# Mutating a nanobody against a RelE/ParE family toxin

The target is a type II toxin-antitoxin system RelE/ParE family toxin from the Bacteroidota/Chlorobiota group, and the binder is a 126-residue nanobody.

Target sequence: MKHVGVDQYWQRHDRLSPAIRKLVEHNFSVIKEYPNHPLLRLKKIDGIWSMRIGSRHRALAIEDGDTIIWFWIGTYRQYLKFIH

Starting nanobody: QVQLVESGGGLVQAGGSLRLSCAASGRTIITFDIGWFRQAPGKEREIVGAIRSVLDETYYADSVRGRVTISRDYAQNTVYLQMNSLKPEDTAVYYCAARKFSLTVTSWTESTFDYWGQGTQVTVSS

Folding the sequences together gives this model.
């Protein structure tokens, strides 16, 4: 399973606090070794993956074959606007 | 799976502007590449422009470059084609088309698009 981030993902990521960026780093280290780890709370809805980052943040991705393409990260309230 | 409905066509004078909409339902447009195509009477359907899913890479045909802009509104699940400085040769039926995003399918040939709207007529008078 390959993980890549697009430019808009990294732009949003780099604006996060250092504490949240550390949680992101931790969760990606977990997903690379334990991709189905239940604490990541990975969900797939309408072709879009979401992963929990701490209590207040989510990251979003789409997949193409065995590649996961992360395109967004933000607060849980912002995430809710992507789903209805 | 995804249904597309174009709107916003009509009659406009040369030099004018028009904004076309492509409303999608059934699936989110986030996971799709979206293309705008047009077909004038007696001519083959041709690409106008396209936008690649979450990569945000855009393409515009030379005949419209600098005069059109594609944008998206994910909350409304809608794609727009803003057309400016319209010319009589822009007269055509305009189609919105979608294909599921793939890293390996990179051409904007109409045969790579699986879902099509019904089209909306744009007529530019001189």
């Amino acid at each position: 399973m390959k993980h890549v981030g697009v430019d808009q993902y990294w732009q949003r990521h780099d604006r996060l606090s250092p504490a949240i960026r550390k949680l992101v780093e931790h969760n990606f280290s977990v997903i690379k070794e334990y991709p189905n780890h239940p604490l990541l709370r990975l969900k797939k809805i309408d072709g879009i993956w979401s992963m929990r980052i701490g209590s207040r943040h989510r990251a979003l991705a789409i997949e193409d074959g065995d590649t996961i393409i992360w395109f967004w990260i933000g607060t849980y309230r912002q995430y809710l606007k992507f789903i209805h | 799976q995804v249904q597309l409905v174009e709107s916003g066509g009509g009659l406009v004078q040369a030099g004018g502007s028009l904004r076309l909409s492509c409303a999608a339902s059934g699936r989110t447009i986030i996971t799709f590449d979206i293309g705008w195509f047009r077909q004038a009477p007696g001519k083959e359907r041709e690409i106008v422009g396209a936008i690649r899913s979450v990569l945000d890479e855009t393409y515009y045909a030379d005949s419209v470059r600098g005069r059109v802009t594609i944008s998206r509104d994910y909350a409304q699940n809608t794609v727009y084609l803003q057309m400016n400085s319209l010319k009589p040769e822009d007269t055509a039926v305009y189609y919105c088309a979608a294909r599921k995003f793939s890293l390996t399918v990179t051409s904007w040939t109409e045969s790579t698009f699986d879902y099509w709207g019904q089209g909306t007529q744009v007529t530019v008078s001189s």

Residues are numbered sequentially along each chain, without an antibody numbering scheme. Every structure and outcome here is a computer prediction, not a measurement.

The starting design uses all three binding loops. In CDR1, Arg27 forms a salt bridge with the target's Asp46, while Thr28, Ile30 and Thr31 cover target residues Asp46, Gly47, Ile48, Phe71 and Phe82. In CDR2, Val54 and Asp56 hydrogen-bond to the target's Gln8, and Leu55 rests on its Val6. In CDR3, Phe101 and Leu103 lie against target residues Ile62, Asp64, Thr67 and Ile69. Framework Tyr74 also touches the target's Phe82.

Each variant is built on the current lead, initially this design, and compared with it.

## 1. Is the predicted effect of D56V+S102G+T104I on affinity positive, negative or null?

Strongly negative, with no reliable binding pose. Valine cannot reproduce the side-chain hydrogen bond from Asp56 to the target's Gln8. Ser102 and Thr104 only graze the target's Asp64, though replacing them could alter the shape of CDR3. The three effects cannot be separated.

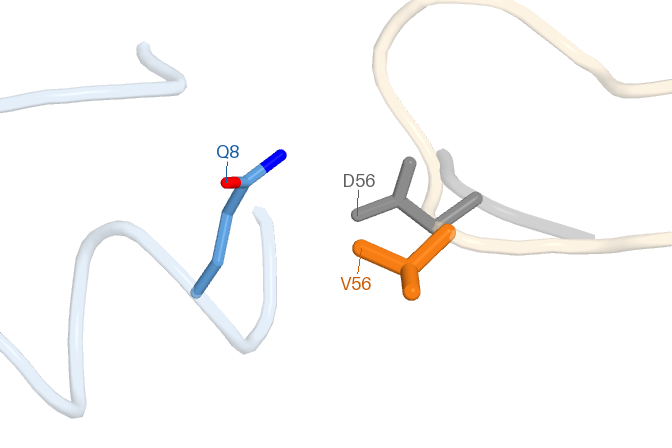
D56V overlaid on the earlier pose near Gln8, with the old side chain gray, the new one orange and the target blue. Only one of the repeated predictions is pictured each time, with dashes for its possible hydrogen bonds; some don't hold up in repeat predictions, and the text doesn't count them.

## 2. Should I expect T28F to leave binding intact, or change it?

Expect it to stay about intact. Phenylalanine keeps threonine's contacts with the target's Asp46 and Ile48 and also reaches Ile83. However, the backbone hydrogen bond to Asp46 disappears, as does Arg27's salt bridge. Gains and losses may cancel, and the starting design remains the lead.

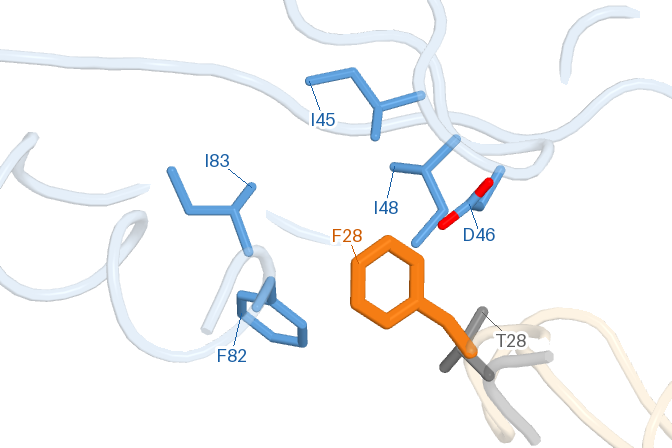
T28F beside target residues Asp46, Ile48, Phe82 and Ile83.

## 3. Could S102W give the binder a tighter hold?

No, the predicted hold is far looser, and no convincing pose emerges. Ser102 only brushes the target's Asp64, so lost contacts explain little. Tryptophan may be too bulky for this part of CDR3.

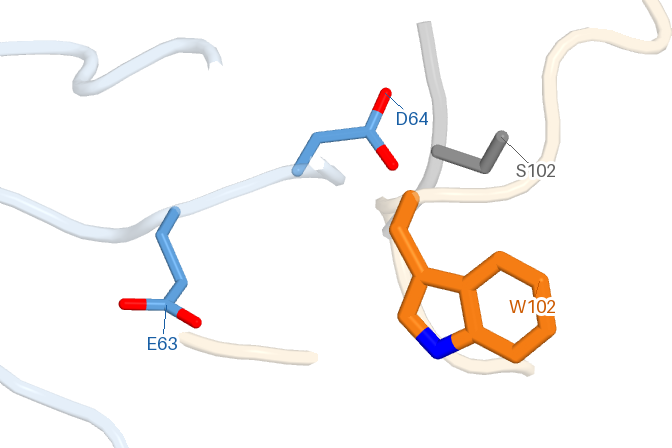
S102W overlaid on the earlier pose near the target's Glu63 and Asp64.

## 4. Could L103E boost binding?

No, modelled binding drops sharply and the pose becomes uncertain. Leu103 lies against the target's Asp64, Thr67 and Ile69, with a backbone hydrogen bond to Asp64. Glutamate would put a negative charge beside that aspartate and offer Ile69 a poorer partner, which plausibly explains the drop.

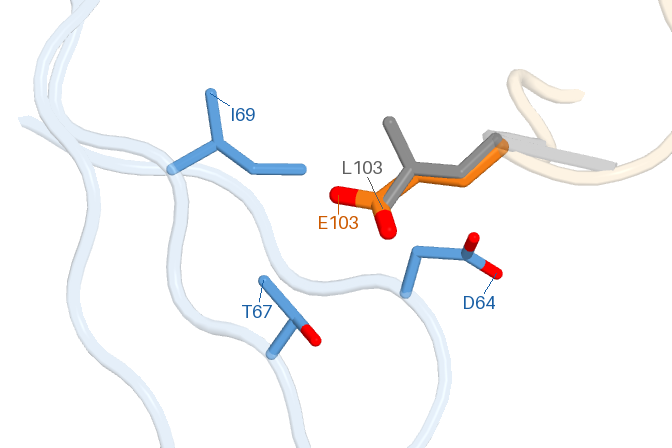
L103E overlaid on the earlier pose near the target's Asp64, Thr67 and Ile69.

## 5. Where does R27L+F101L+L103M land relative to the current lead?

Below it in predicted binding, without a dependable pose. Leu27 cannot form a salt bridge with the target's Asp46, Leu101 offers Ile62 and Ile69 less surface than phenylalanine, and Met103 is more flexible than leucine. Any of these could contribute, even though CDR3 keeps its hydrophobic character.

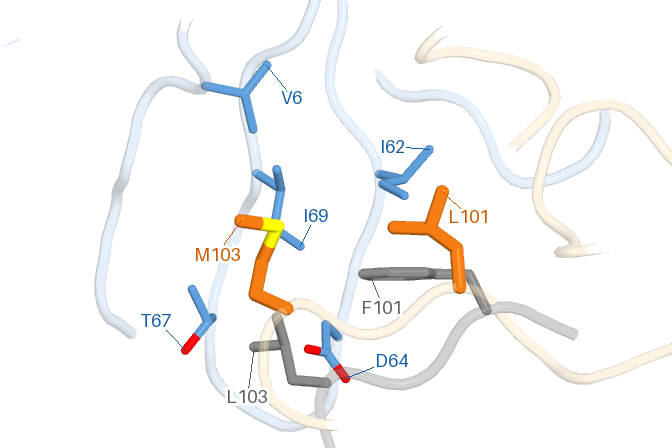
L103M and F101L with the target's Ile62, Asp64, Thr67 and Ile69.

## 6. Does V54H raise predicted affinity, lower it or leave it alone?

It lowers it greatly, leaving no trustworthy pose. Val54 nestles against the target's Ile62 and Phe71 and makes a backbone hydrogen bond to Gln8. The larger, more polar histidine probably fits that nonpolar spot badly.

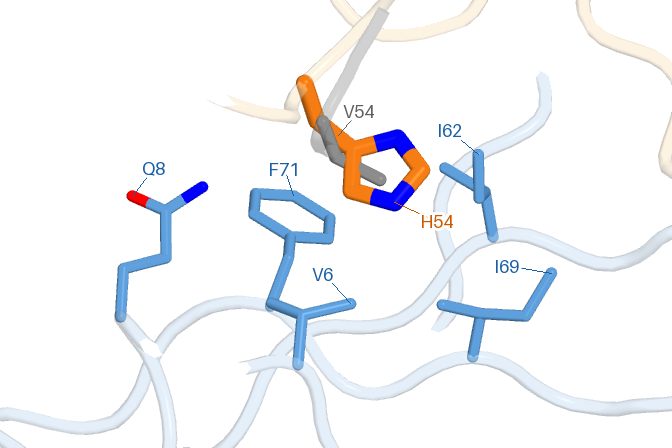
V54H overlaid on the earlier pose near the target's Gln8, Ile62 and Phe71.

## 7. Should I expect T31Q to change binding?

No, expect much the same binding. Like threonine, glutamine touches only the target's Gly47. Its longer polar side chain finds no new partner, and the starting design stays the lead.

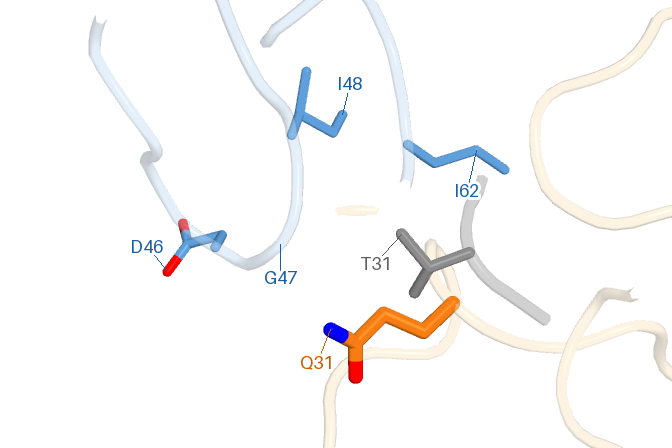
T31Q near the target's Gly47, Ile48 and Ile62.

## 8. Could I30T+F101E+L103R tighten the binder's hold?

No, the computed hold is much weaker, with no settled pose. Ile30 normally meets the target's Ile48, Phe71 and Phe82, while Phe101 and Leu103 share its Ile69. Making all three polar or charged likely strips away hydrophobic packing, although no single mutation can be blamed.

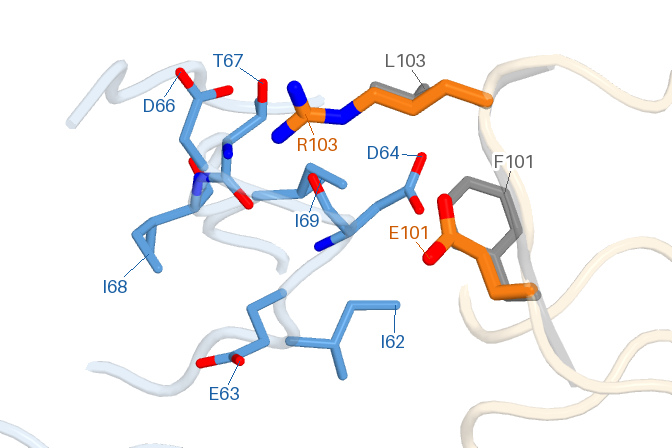
L103R and F101E overlaid on the earlier pose near the target's Ile62, Asp64 and Ile69.

## 9. Could T31L boost binding?

Yes, binding is predicted to improve, and this variant becomes the current lead. Leucine keeps the contact with the target's Gly47 and also reaches Ile62, which neither threonine nor glutamine does. That nonpolar contact seems to outweigh Thr28's loss of its packing and backbone hydrogen bond with the target's Asp46.

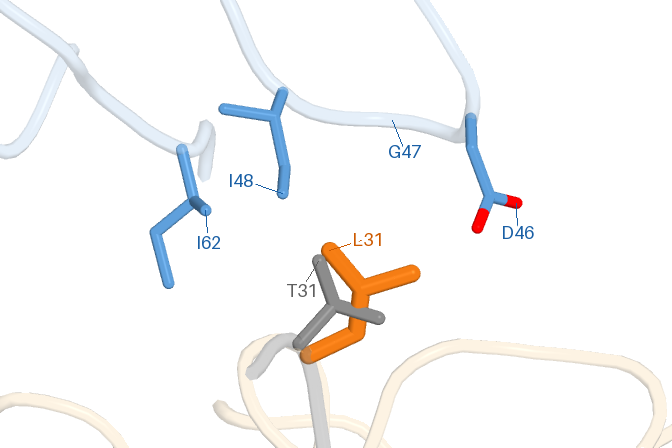
T31L near the target's Gly47, Ile48 and Ile62.

## 10. Where does T28F+L103F+T104S land relative to the current lead?

Above it in predicted binding, so all three mutations join T31L in the lead. Where Thr28 touches only the target's Ile48, Phe28 adds Asp46 and Ile83. Phe103 retains the backbone hydrogen bond to the target's Asp64 and the contact with Ile69, and leans on Asp64 in place of Thr67. Ser104 makes no lasting contact, and Ile30 loses the target's Phe82.

The larger aromatic surfaces may help, but the credit belongs to the set. T28F alone makes little difference to the starting design.

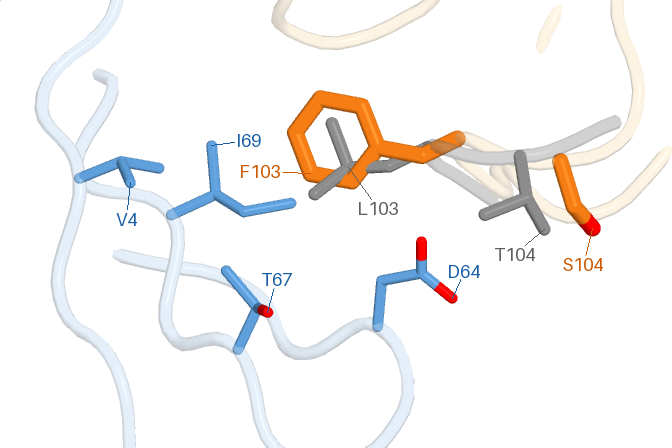
L103F and T104S with the target's Asp64, Thr67 and Ile69.

## 11. Is the predicted effect of S53V on affinity positive, negative or null?

Positive, and the lead takes on this mutation. Ser53 merely skims the target's Ile62, whereas Val53 makes a backbone hydrogen bond to Gln8. The binder's Tyr74 also gains a hydrogen bond to Gln8, while Phe101 loses touch with Ile62. Valine's side chain cannot hydrogen-bond, so it probably acts indirectly, by adjusting how CDR2 sits.

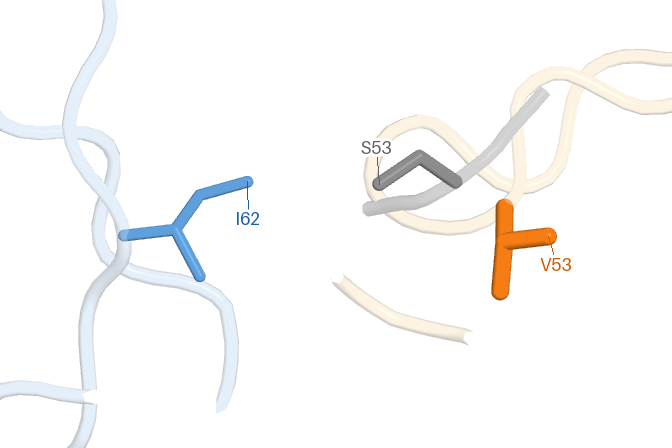
S53V beside the target's Ile62.

## 12. Should I expect F28V to leave binding intact, or change it?

Expect a change for the worse. Valine keeps the target's Ile48 but no longer reaches Asp46 or Ile83. Val53 and Tyr74 also lose their hydrogen bonds to the target's Gln8, and Phe103 its packing against Asp64. In this lead, the ring at position 28 may steady the whole pose, and it stays.

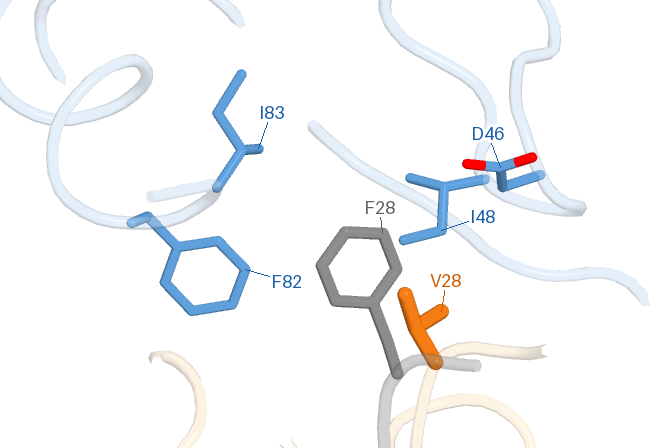
F28V beside the target's Asp46, Ile48 and Ile83.

## 13. Could R27L+L31A+S104T give the binder a tighter hold?

No, a far looser hold is predicted. Ala31 keeps the target's Ile62 but loses Gly47, and positions 27 and 104 go from marginal contact with Asp46 and Asp64 to nothing consistent. The binder also loses Ile30's contact with Ile48, Tyr74's hydrogen bond to Gln8 and Phe103's packing against Asp64. Shrinking Leu31 is a plausible cause, but it is not tested alone.

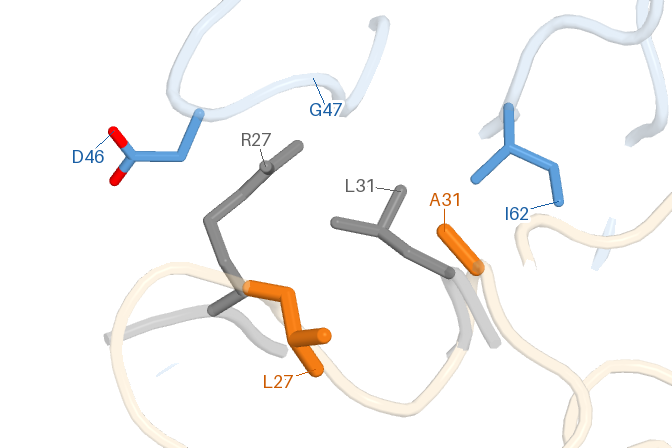
L31A and R27L with the target's Asp46, Gly47 and Ile62.

## 14. Could I30L+L31K+F103S boost binding?

No, modelled binding falls steeply and no credible pose remains. Leu30 changes the shape presented to the target's Ile48 and Phe71, Lys31 brings a charge toward Ile62, and Ser103 removes the ring that covers Ile69. Poorer hydrophobic packing is a likely explanation, with each mutation's share unknown.

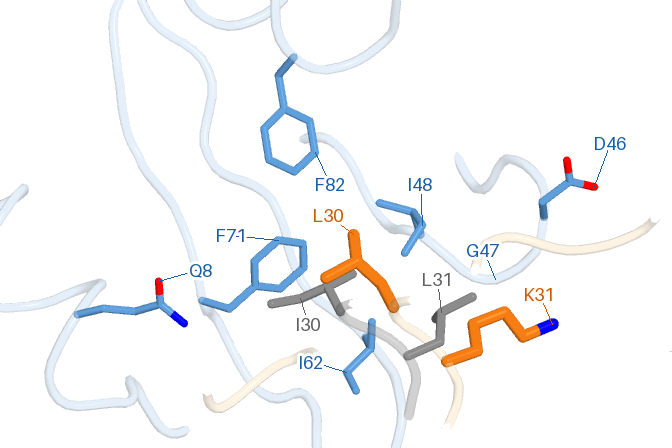
I30L and L31K with the target's Gly47, Ile48, Ile62 and Phe71.

## 15. Where does L31Y+D56G+F103R land relative to the current lead?

Far below it in predicted binding, despite several new contacts. Tyr31 hydrogen-bonds to the target's backbone at Asp46, Gly47 and Ile48, and adds packing against Ile48. The binder's Arg72 gains a hydrogen bond to Gln8, and Phe101 reaches Asp64.

However, Arg103 keeps only the backbone hydrogen bond to the target's Asp64, giving up the packing there and on Ile69. Gly56 loses a faint contact with Gln8. Phe28 leaves Ile83, and the hydrogen bonds from Val53 to Gln8 and Ser102 to Asp64 disappear. The new contacts apparently cannot offset these losses, though Tyr31's own effect is unresolved.

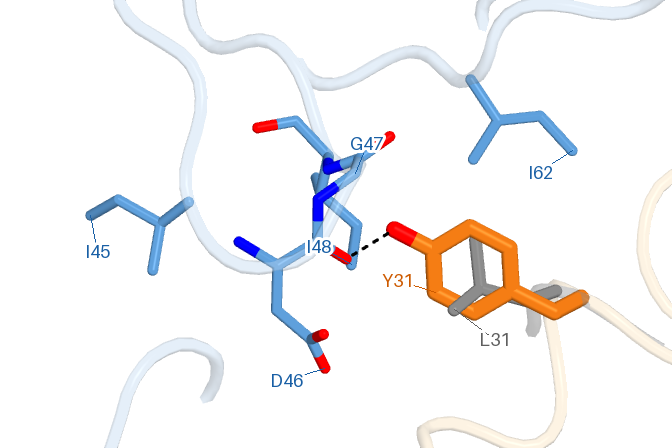
L31Y with the target's Asp46, Gly47, Ile48 and Ile62.

## 16. Does F101W raise predicted affinity, lower it or leave it alone?

It lowers it markedly, and the pose is no longer reliable. Phe101 rests on the target's Ile69. Tryptophan is also aromatic, so the trouble probably lies in fitting its larger double ring.

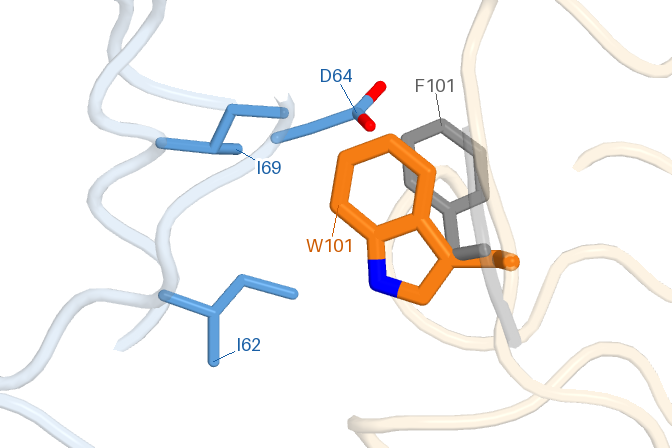
F101W with the target's Ile62, Asp64 and Ile69.

## 17. Should I expect S102P to leave binding intact, or change it?

Expect much worse binding, with no clear pose. In the current lead, Ser102 hydrogen-bonds to the target's Asp64. Proline has no donor for that bond and constrains the backbone, which may also displace the neighboring Phe101 and Phe103.

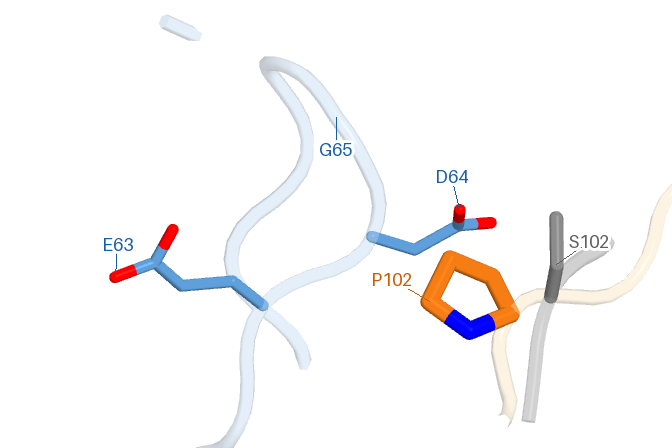
S102P overlaid on the earlier pose near the target's Glu63, Asp64 and Gly65.

## What does this target want from a binder?

The best design is variant 11, which carries T28F+T31L+S53V+L103F+T104S. It is predicted to bind far better than the start, with a confidently modelled interface.

Final nanobody: QVQLVESGGGLVQAGGSLRLSCAASGRFIILFDIGWFRQAPGKEREIVGAIRVVLDETYYADSVRGRVTISRDYAQNTVYLQMNSLKPEDTAVYYCAARKFSFSVTSWTESTFDYWGQGTQVTVSS

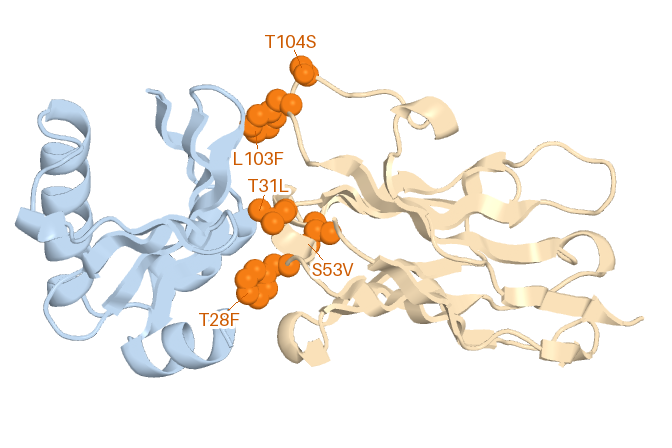
The final complex, with the target pale blue, the binder pale orange and side chains that differ from the start as orange spheres.

The predictions favor well-fitted hydrophobic side chains over the target's Ile48, Ile62, Ile69 and Phe71. In CDR1, that means a large ring at 28 reaching the target's Ile83, isoleucine at 30, and leucine at 31 spanning Gly47 and Ile62. CDR2 does best with compact valines at 53 and 54, and CDR3 with phenylalanines at 101 and 103 against Ile69. The binder's Leu55 and Tyr74, never varied, cover the target's Val6 and Phe82.

Two polar target residues anchor this packing. Gln8 hydrogen-bonds with the binder's Val53, Val54 and Tyr74, and Asp64 with Ser102 and the backbone of Phe103. The original salt bridge to Asp46 appears dispensable, although both variants that replace Arg27 fare worse.

The predictions argue against glutamate at 103, histidine at 54, tryptophan at 101, tryptophan or proline at 102, and shrinking Phe28 to valine. Other charged residues at 31, 101 or 103 also fare badly, though only combinations test them. Overall, the predictions favor adding nonpolar contact where there is room while preserving the hydrogen bonds to Gln8 and Asp64.